The binder covers a largely helical surface of its target, a DUF3077 domain-containing protein from Gammaproteobacteria. Leucines, alanines and a methionine make much of this surface nonpolar, with polar and charged side chains scattered among them. The binder is an 89-residue minibinder that lays its second and fourth helices across it.

Target sequence: MSNERPVTTIGIGSFGESGEINNEQPLFRVVPGHALDYVLEHSTTLMTCAYTLSDIALTQDLKNAPTLLAAAHYLTGMAKALSQDVSHAVTNNPSI

Starting binder: MDFEELRKIVKKAKDEHEKKIAELVVDIAERNAEMLPDEKAKKGYKKLKDALKGVAKNGKVDLKELAKVLDEMEKEFKKYLKKLIKAKN

Predicted complex (target, then binder):
Amino acid sequence: MSNERPVTTIGIGSFGESGEINNEQPLFRVVPGHALDYVLEHSTTLMTCAYTLSDIALTQDLKNAPTLLAAAHYLTGMAKALSQDVSHAVTNNPSI
Amino acid sequence: MDFEELRKIVKKAKDEHEKKIAELVVDIAERNAEMLPDEKAKKGYKKLKDALKGVAKNGKVDLKELAKVLDEMEKEFKKYLKKLIKAKN
């Protein structure tokens, strides 16, 4: 592969699966075709948001902590989906 | 690494609200460990287990120690992601 085409998301990263009864399709999937620098910006933002919410939950807002942590958990799910997709995108383009 | 072991420890928490919080922290940490290289994931797991020692001993959840564990895992994830993407740019 040349530098003619940048590496992009391939659309296999996903999250939001049921852990019990319906262990089939994820609710969320990475859209293919996004550049890796775009992915980095979003992954960084997602993790910053997740850990800001987690910090607030654990140190400031105990009453709402379960809701804040549940939101943080979803945000880390998005970051995992992006990381998973990037990992496979790199594998499918070994010249890089 | 055995995050179910950690969930069993969390069930020993005396305060039900703090127990729910700790369960969610374990869920977040497990997901972070899945995104990291094995060596870093094991390090984060060990720190989380250490942060939960008080729960196993006397049912007390140390929320600040849990926050420190998650902060460290976030930093490691951001470093790993930057390296992965730089290697491809």

All structures and outcomes here are computed rather than measured, so read every effect on binding as a prediction. Each candidate is made from the running best and compared with it, beginning with the starting binder.

## Candidate 1: Phe77His

Phe77His, on the binder's helix 4, leaves computed binding about the same. The phenylalanine lies against the target's Met47, Ala79 and Ser83, while the smaller, more polar histidine reaches only Met47. The other contacts appear dispensable here. Phe77 stays.

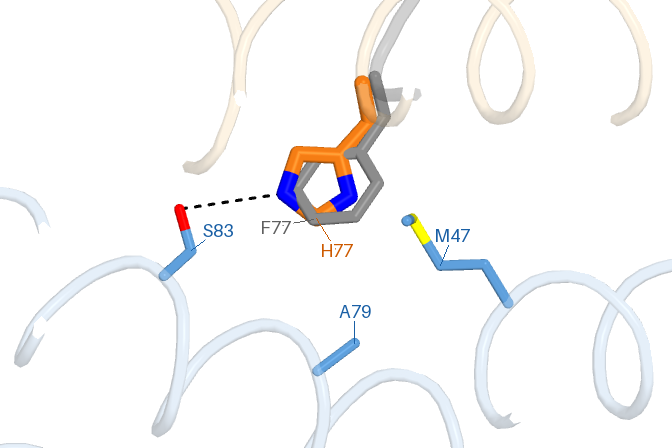
Phe77His near target Met47, Ala79 and Ser83, with the old side chain gray, the new one orange and target residues blue. In every panel, a dashed line is a polar contact in that particular model; the discussion ignores those that don't recur across predictions.

## Candidate 2: Ile28Tyr

With Ile28Tyr on helix 2, the design ranks far lower. Isoleucine sits against target Leu69 and His73, whereas tyrosine reaches over to Ala50, Tyr51, Ala72 and Thr76. Binder Asp27 also loses target His73, and binder Met35 loses target Ala79. The large ring probably disturbs how the helix sits, so Ile28 is retained.

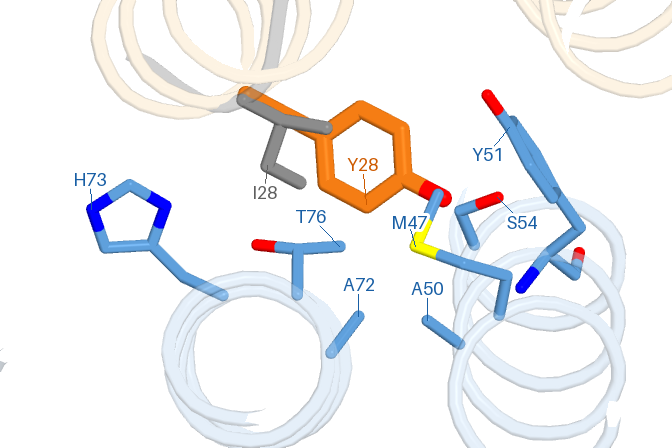
Ile28Tyr among target residues including Tyr51, Ala72, His73 and Thr76.

## Candidate 3: Ile28Ser and Leu66Val

Together, Ile28Ser and Leu66Val come out far behind in the prediction. Serine gives up target Leu69 and only grazes His73, while valine on helix 4 loses a marginal contact with target Leu58. The binder's Val25, Asp27 and Met35 shed contacts too. Lost nonpolar packing at position 28 is a likely cause, though Leu66Val may contribute. Neither edit is kept.

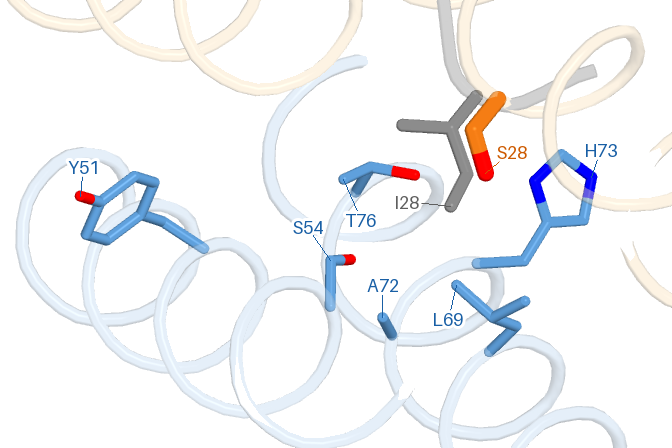
Ile28Ser with target Leu69, Ala72, His73 and Thr76 nearby.

## Candidate 4: Leu24Phe and Leu70Tyr

Computed binding goes down sharply with Leu24Phe and Leu70Tyr. Phe24 keeps target Pro66 and Leu69 and adds Ala70 and His73. Tyr70 presses against target Tyr51, Ser54 and Leu58, which leucine only brushes. However, binder Ile28 loses target Leu69 and binder Met35 loses target Ala79, suggesting that the added bulk displaces existing packing. Both leucines stay.

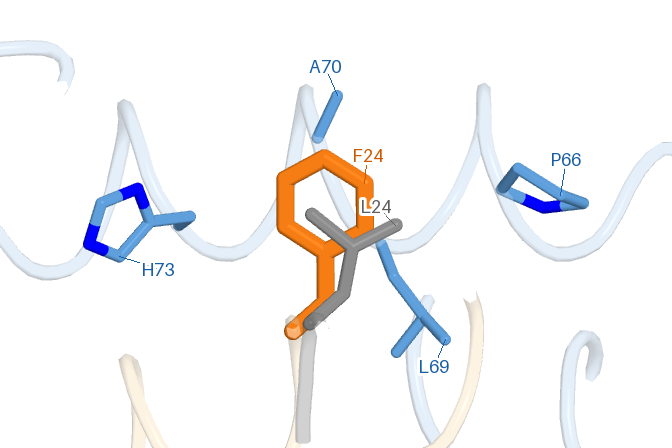
Leu24Phe beside target Pro66, Leu69, Ala70 and His73.

## Candidate 5: His17Phe

His17Phe, on helix 2, is expected to hurt a great deal. Histidine hydrogen-bonds to the backbone of Leu62 in a target loop and rests against Leu62, Lys63 and Pro66. Phenylalanine's ring cannot make that bond, which may explain the drop, but the variant cannot be placed reliably enough to read its contacts. His17 remains.

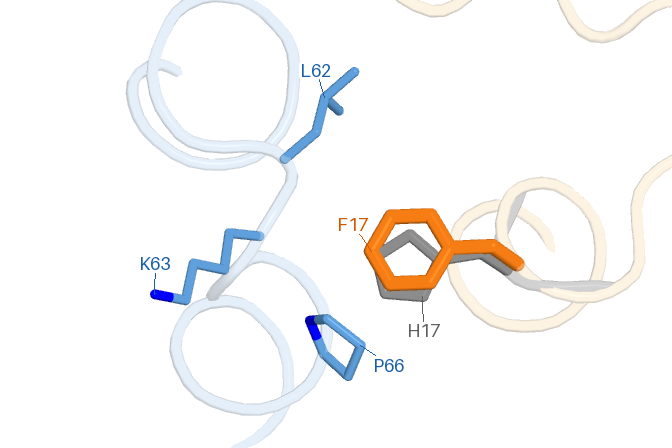
His17Phe at target Leu62, Lys63 and Pro66.

## Candidate 6: Ala67Tyr

Ala67Tyr ranks level with the running best. On helix 4, alanine touches target Leu58, and tyrosine extends that contact to Asp55 and Thr59. Elsewhere, binder Leu24 gains target Ala70 while binder Val25 loses target Leu69. There seems to be room for a ring but no net benefit, and the edit is set aside.

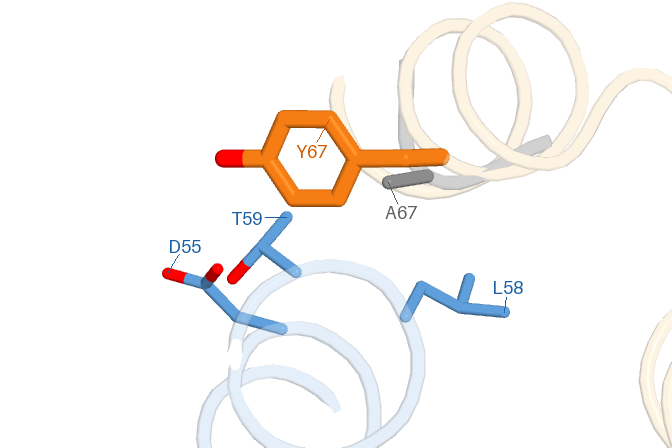
Ala67Tyr alongside target Asp55, Leu58 and Thr59.

## Candidate 7: Asp27Ile

The helix 2 edit Asp27Ile comes out behind in the prediction. Either side chain touches target His73, but with isoleucine present, binder Arg31 stops packing against that histidine. A side chain branched close to the backbone may crowd this spot, although the contacts give only a weak explanation. Asp27 is retained.

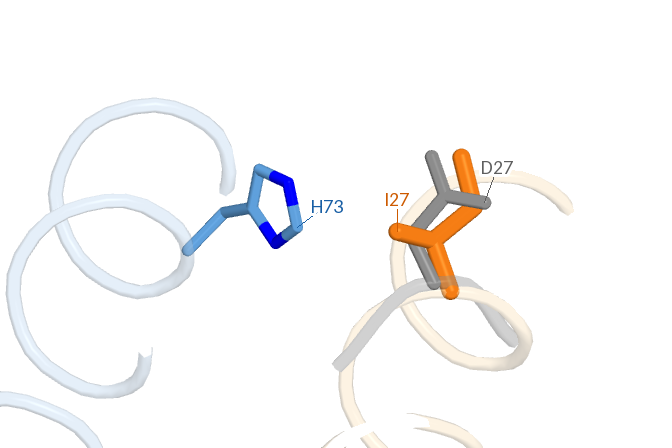
Asp27Ile next to target His73.

## Candidate 8: Arg31Asp

Computed binding goes up with Arg31Asp, one turn further along helix 2. Arginine hydrogen-bonds to the backbone of target His73 and lies across His73, Thr76, Gly77 and Lys80. Aspartate hydrogen-bonds to His73, still touches Thr76 and Lys80, and forms a salt bridge with that lysine. Binder Ile28 also gains target Ala72. Removing a bulky cation beside Lys80 plausibly eases the fit, and the new charge pair may add to that. This becomes the running best.

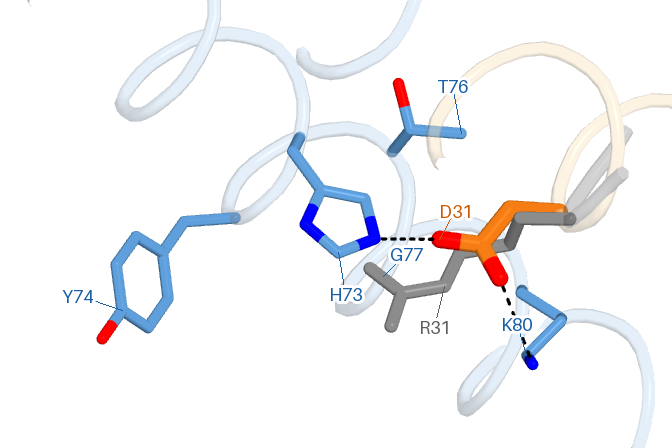
Arg31Asp facing target His73, Thr76, Gly77 and Lys80.

## Candidate 9: Asp27Tyr

Asp27Tyr makes no appreciable difference to computed binding. Tyrosine rests on target His73, as aspartate does. The position apparently needs no negative charge, at least with binder Asp31 present, so isoleucine's earlier penalty may reflect its shape or its different neighbor. The edit is not carried forward.

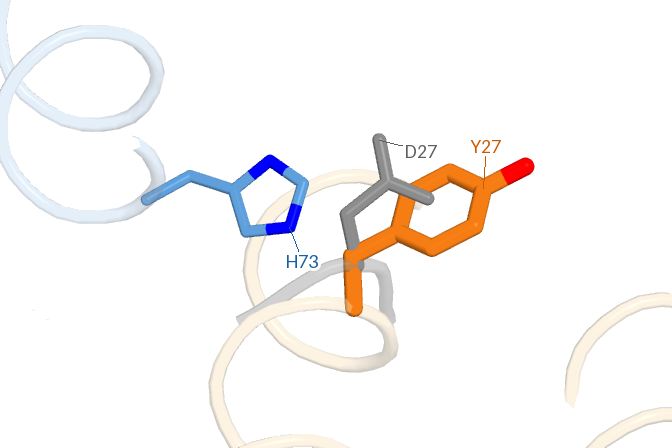
Asp27Tyr beside target His73.

## Candidate 10: Ile21Phe and Asp31Glu

The pairing of Ile21Phe with Asp31Glu ranks far lower. In the running best, Ile21 nestles against target Ala65, Pro66 and Leu69, while Asp31 engages target His73, Thr76 and Lys80. The variant has no dependable modeled placement, so its contacts are unknown. Phenylalanine may be too large for the isoleucine's site, but this pair alone cannot assign the blame. Both edits are dropped.

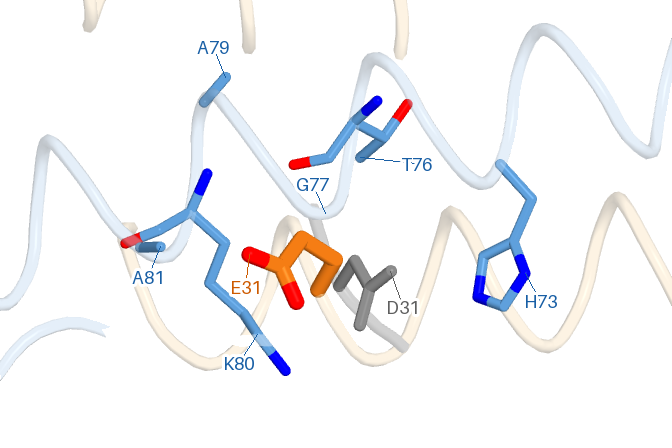
Asp31Glu, with the variant laid onto the earlier design's pose, near target His73, Thr76 and Lys80.

## Candidate 11: Asp31Glu and Leu84Trp

Combining Asp31Glu with Leu84Trp comes out about even in the prediction. Glutamate keeps the salt bridge to target Lys80 and the contact with Thr76, but loses the His73 hydrogen bond. On helix 4, tryptophan reaches target Val90 where leucine has no consistent partner, and binder Lys78 gains a hydrogen bond to target Thr48. Glutamate's tolerance here points toward Ile21Phe as the previous candidate's problem. The running best is unchanged.

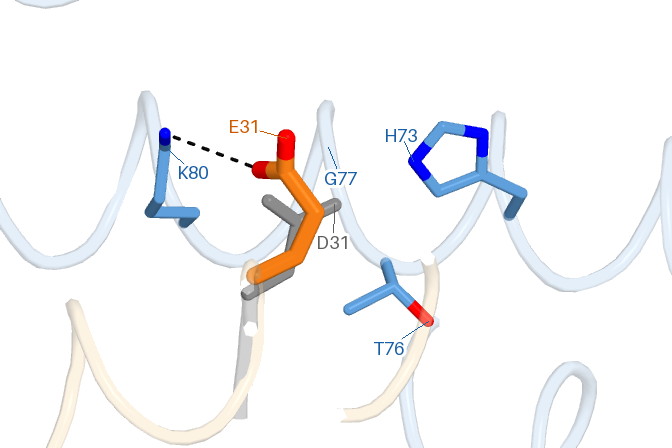
Asp31Glu with target His73, Thr76, Gly77 and Lys80.

## Candidate 12: Glu74Ile

Glu74Ile, on helix 4, is expected to help. Glutamate touches only target Tyr51 in the running best, whereas isoleucine contacts both Met47 and Tyr51. A methionine and an aromatic ring probably make better partners for a hydrocarbon side chain than for a carboxylate, which is costly to shield from water. Binder Lys78 also gains packing with target Met47 and a hydrogen bond to Thr48, and binder Met35 reaches target Gln84. The edit joins Asp31 in the running best.

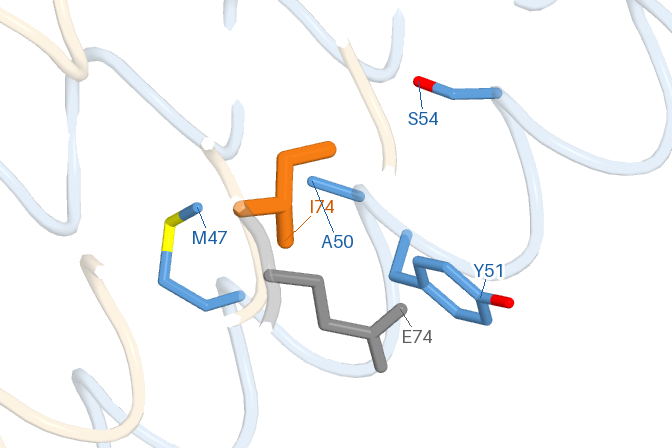
Glu74Ile near target Met47, Ala50, Tyr51 and Ser54.

## Candidate 13: Leu24Val

With Leu24Val, computed binding goes down. Leucine spans target Pro66, Leu69 and Ala70, but the shorter valine reaches only Leu69. It likely leaves this nonpolar patch underfilled, and valine is also less favorable within a helix. Leu24 stays.

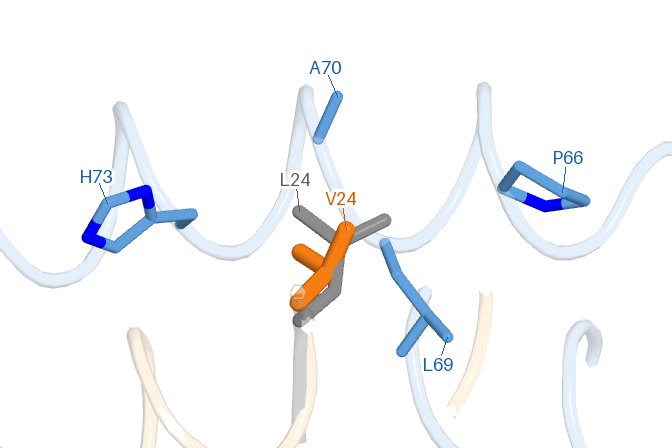
Leu24Val opposite target Pro66, Leu69, Ala70 and His73.

## Candidate 14: Lys78Gln

Lys78Gln is expected neither to help nor to hurt. The helix 4 lysine leans on target Met47 and hydrogen-bonds to Thr48, while glutamine merely skims those residues and Tyr51. That bond seems to be worth little, perhaps because water can replace it. Lys78 is retained.

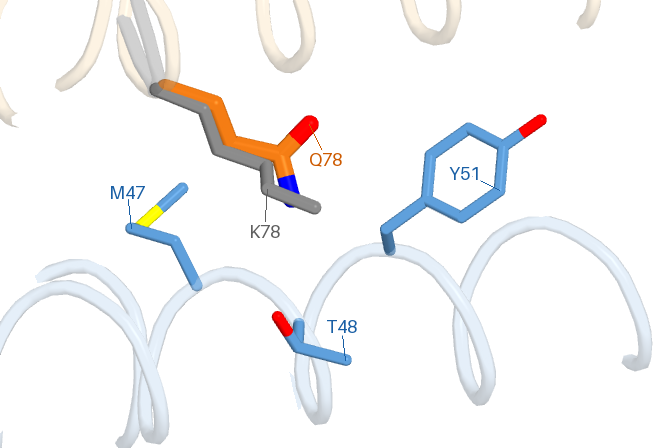
Lys78Gln by target Met47, Thr48 and Tyr51.

## Candidate 15: Asp31Lys and Phe77Val

A design carrying Asp31Lys and Phe77Val ranks about the same. Lysine loses the salt bridge to target Lys80, yet hydrogen-bonds to His73 and lies along His73, Thr76, Gly77 and Lys80. Valine keeps target Met47 but loses Ala79. Binder Met35 trades target Gln84 for Met47 and Ala79, possibly compensating, and binder Leu24 loses target Ala70. Since a charge reversal is tolerated in this pair, the salt bridge alone probably does not explain aspartate's advantage over arginine. Neither edit is adopted.

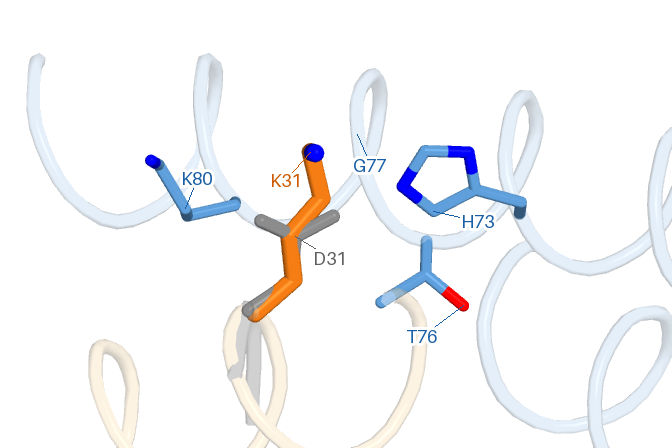
Asp31Lys facing target His73, Thr76, Gly77 and Lys80.

## Candidate 16: Glu34Asp and Leu63Met

Computed binding holds steady with Glu34Asp and Leu63Met. The shorter acid on helix 2 still pairs with target Lys80, and methionine on helix 4 covers target Leu62 as leucine does. Binder Asp31 gains hydrogen bonds to target Thr76 and the Gly77 backbone. Binder Met35 shifts from target Gln84 to Met47, which binder Lys78 no longer touches. These conservative edits appear to preserve the essential chemistry, and the running best stands.

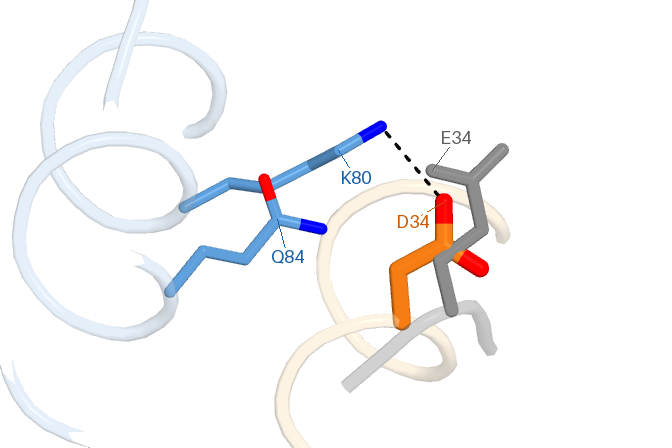
Glu34Asp near target Lys80 and Gln84.

## Candidate 17: Asp71Leu and Lys88Val

Asp71Leu and Lys88Val, both on helix 4, come out ahead in the prediction. Aspartate touches and hydrogen-bonds to target Tyr51; leucine gives up the bond but lies across Tyr51, Ser54 and Asp55. Near the binder's C terminus, lysine touches only target Asp37, while valine also meets Leu36 and Leu40. Broader packing by nonpolar side chains is a reasonable explanation, though the gain cannot be assigned to either edit alone. Both are carried forward.

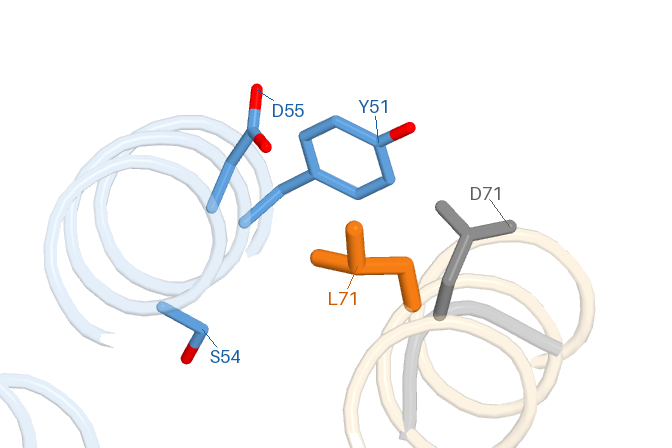
Asp71Leu alongside target Tyr51, Ser54 and Asp55.

## Candidate 18: Lys20Arg and Leu81Val

Lys20Arg with Leu81Val leaves the ranking essentially unchanged. Arginine on helix 2 rests against target Pro66 just as lysine does. On helix 4, leucine contacts target Ser43 and Thr44, whereas valine contacts Leu40. This looks like an even exchange, and neither edit is kept.

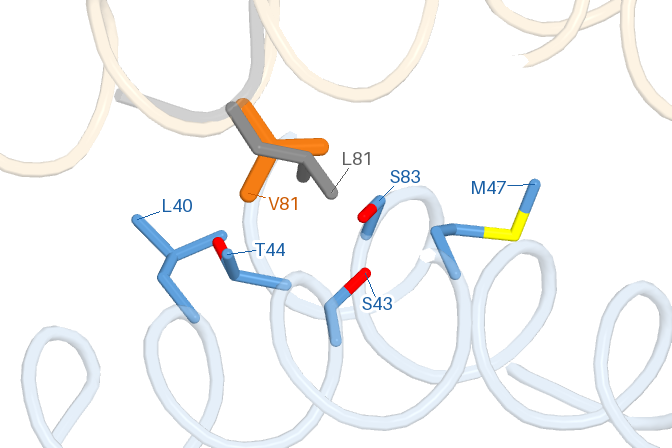
Leu81Val among target residues including Leu40, Ser43 and Thr44.

## Candidate 19: Asn32Leu and Ile85Leu

The prediction puts Asn32Leu plus Ile85Leu level with the running best. Asparagine on helix 2 only brushes target Met47 and Thr76. Leucine settles against Thr76, but binder Asp31 loses its own contact there. At position 85, leucine keeps target Leu40 and Glu41 and adds Asp37. The new contacts bring no evident advantage, so both edits are left out.

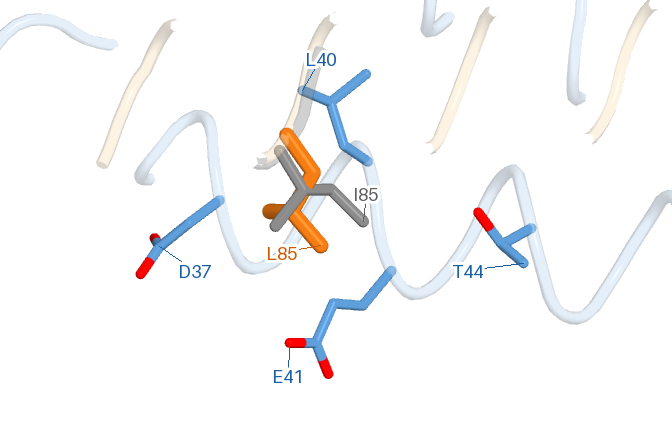
Ile85Leu near target Asp37, Leu40, Glu41 and Thr44.

## What the predictions favor

The best design overall is candidate 17, which carries Arg31Asp, Asp71Leu, Glu74Ile and Lys88Val. It ranks far higher than the starting binder, and its interface is predicted with confidence.

Final binder: MDFEELRKIVKKAKDEHEKKIAELVVDIAEDNAEMLPDEKAKKGYKKLKDALKGVAKNGKVDLKELAKVLLEMIKEFKKYLKKLIKAVN

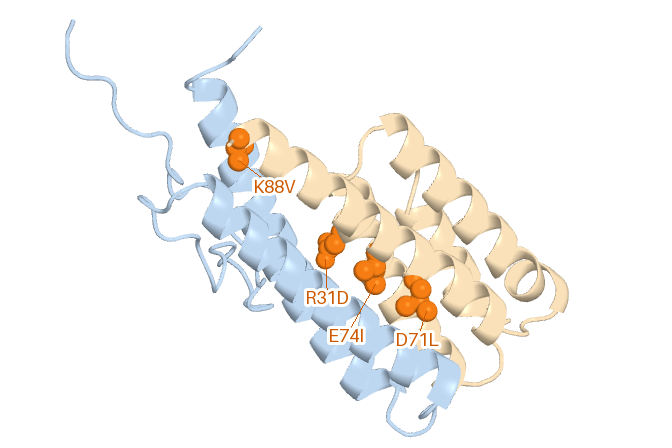
The whole final complex, with the target pale blue, the binder pale orange and side chains that differ from the start as orange spheres.

On the binder's helix 2, the predictions favor a close fit: His17 hydrogen-bonded to the target's Leu62 backbone, and medium-sized aliphatic residues at 21, 24 and 28 covering the target from Ala65 to Thr76. At binder position 31, facing target His73 and Lys80, aspartate is preferred to arginine, although glutamate and lysine are tolerated in paired edits.

On helix 4, they favor nonpolar side chains in place of several charged ones. Ile74 against target Met47 and Tyr51 is supported on its own, while Leu71 beside target Tyr51 and Val88 beside target Leu36 and Leu40 are supported as a pair. Binder positions 67, 77 and 78 accept the alternatives tried with little predicted effect.

The edits to avoid cluster on helix 2: phenylalanine at 17, valine at 24, isoleucine at 27 and tyrosine at 28. Phenylalanine at 21 or 24 and serine at 28 are also suspect, though each appears only alongside another edit. Larger rings often touch more of this target without raising computed binding, so the predictions favor preserving the fit of helix 2 while extending aliphatic packing along helix 4.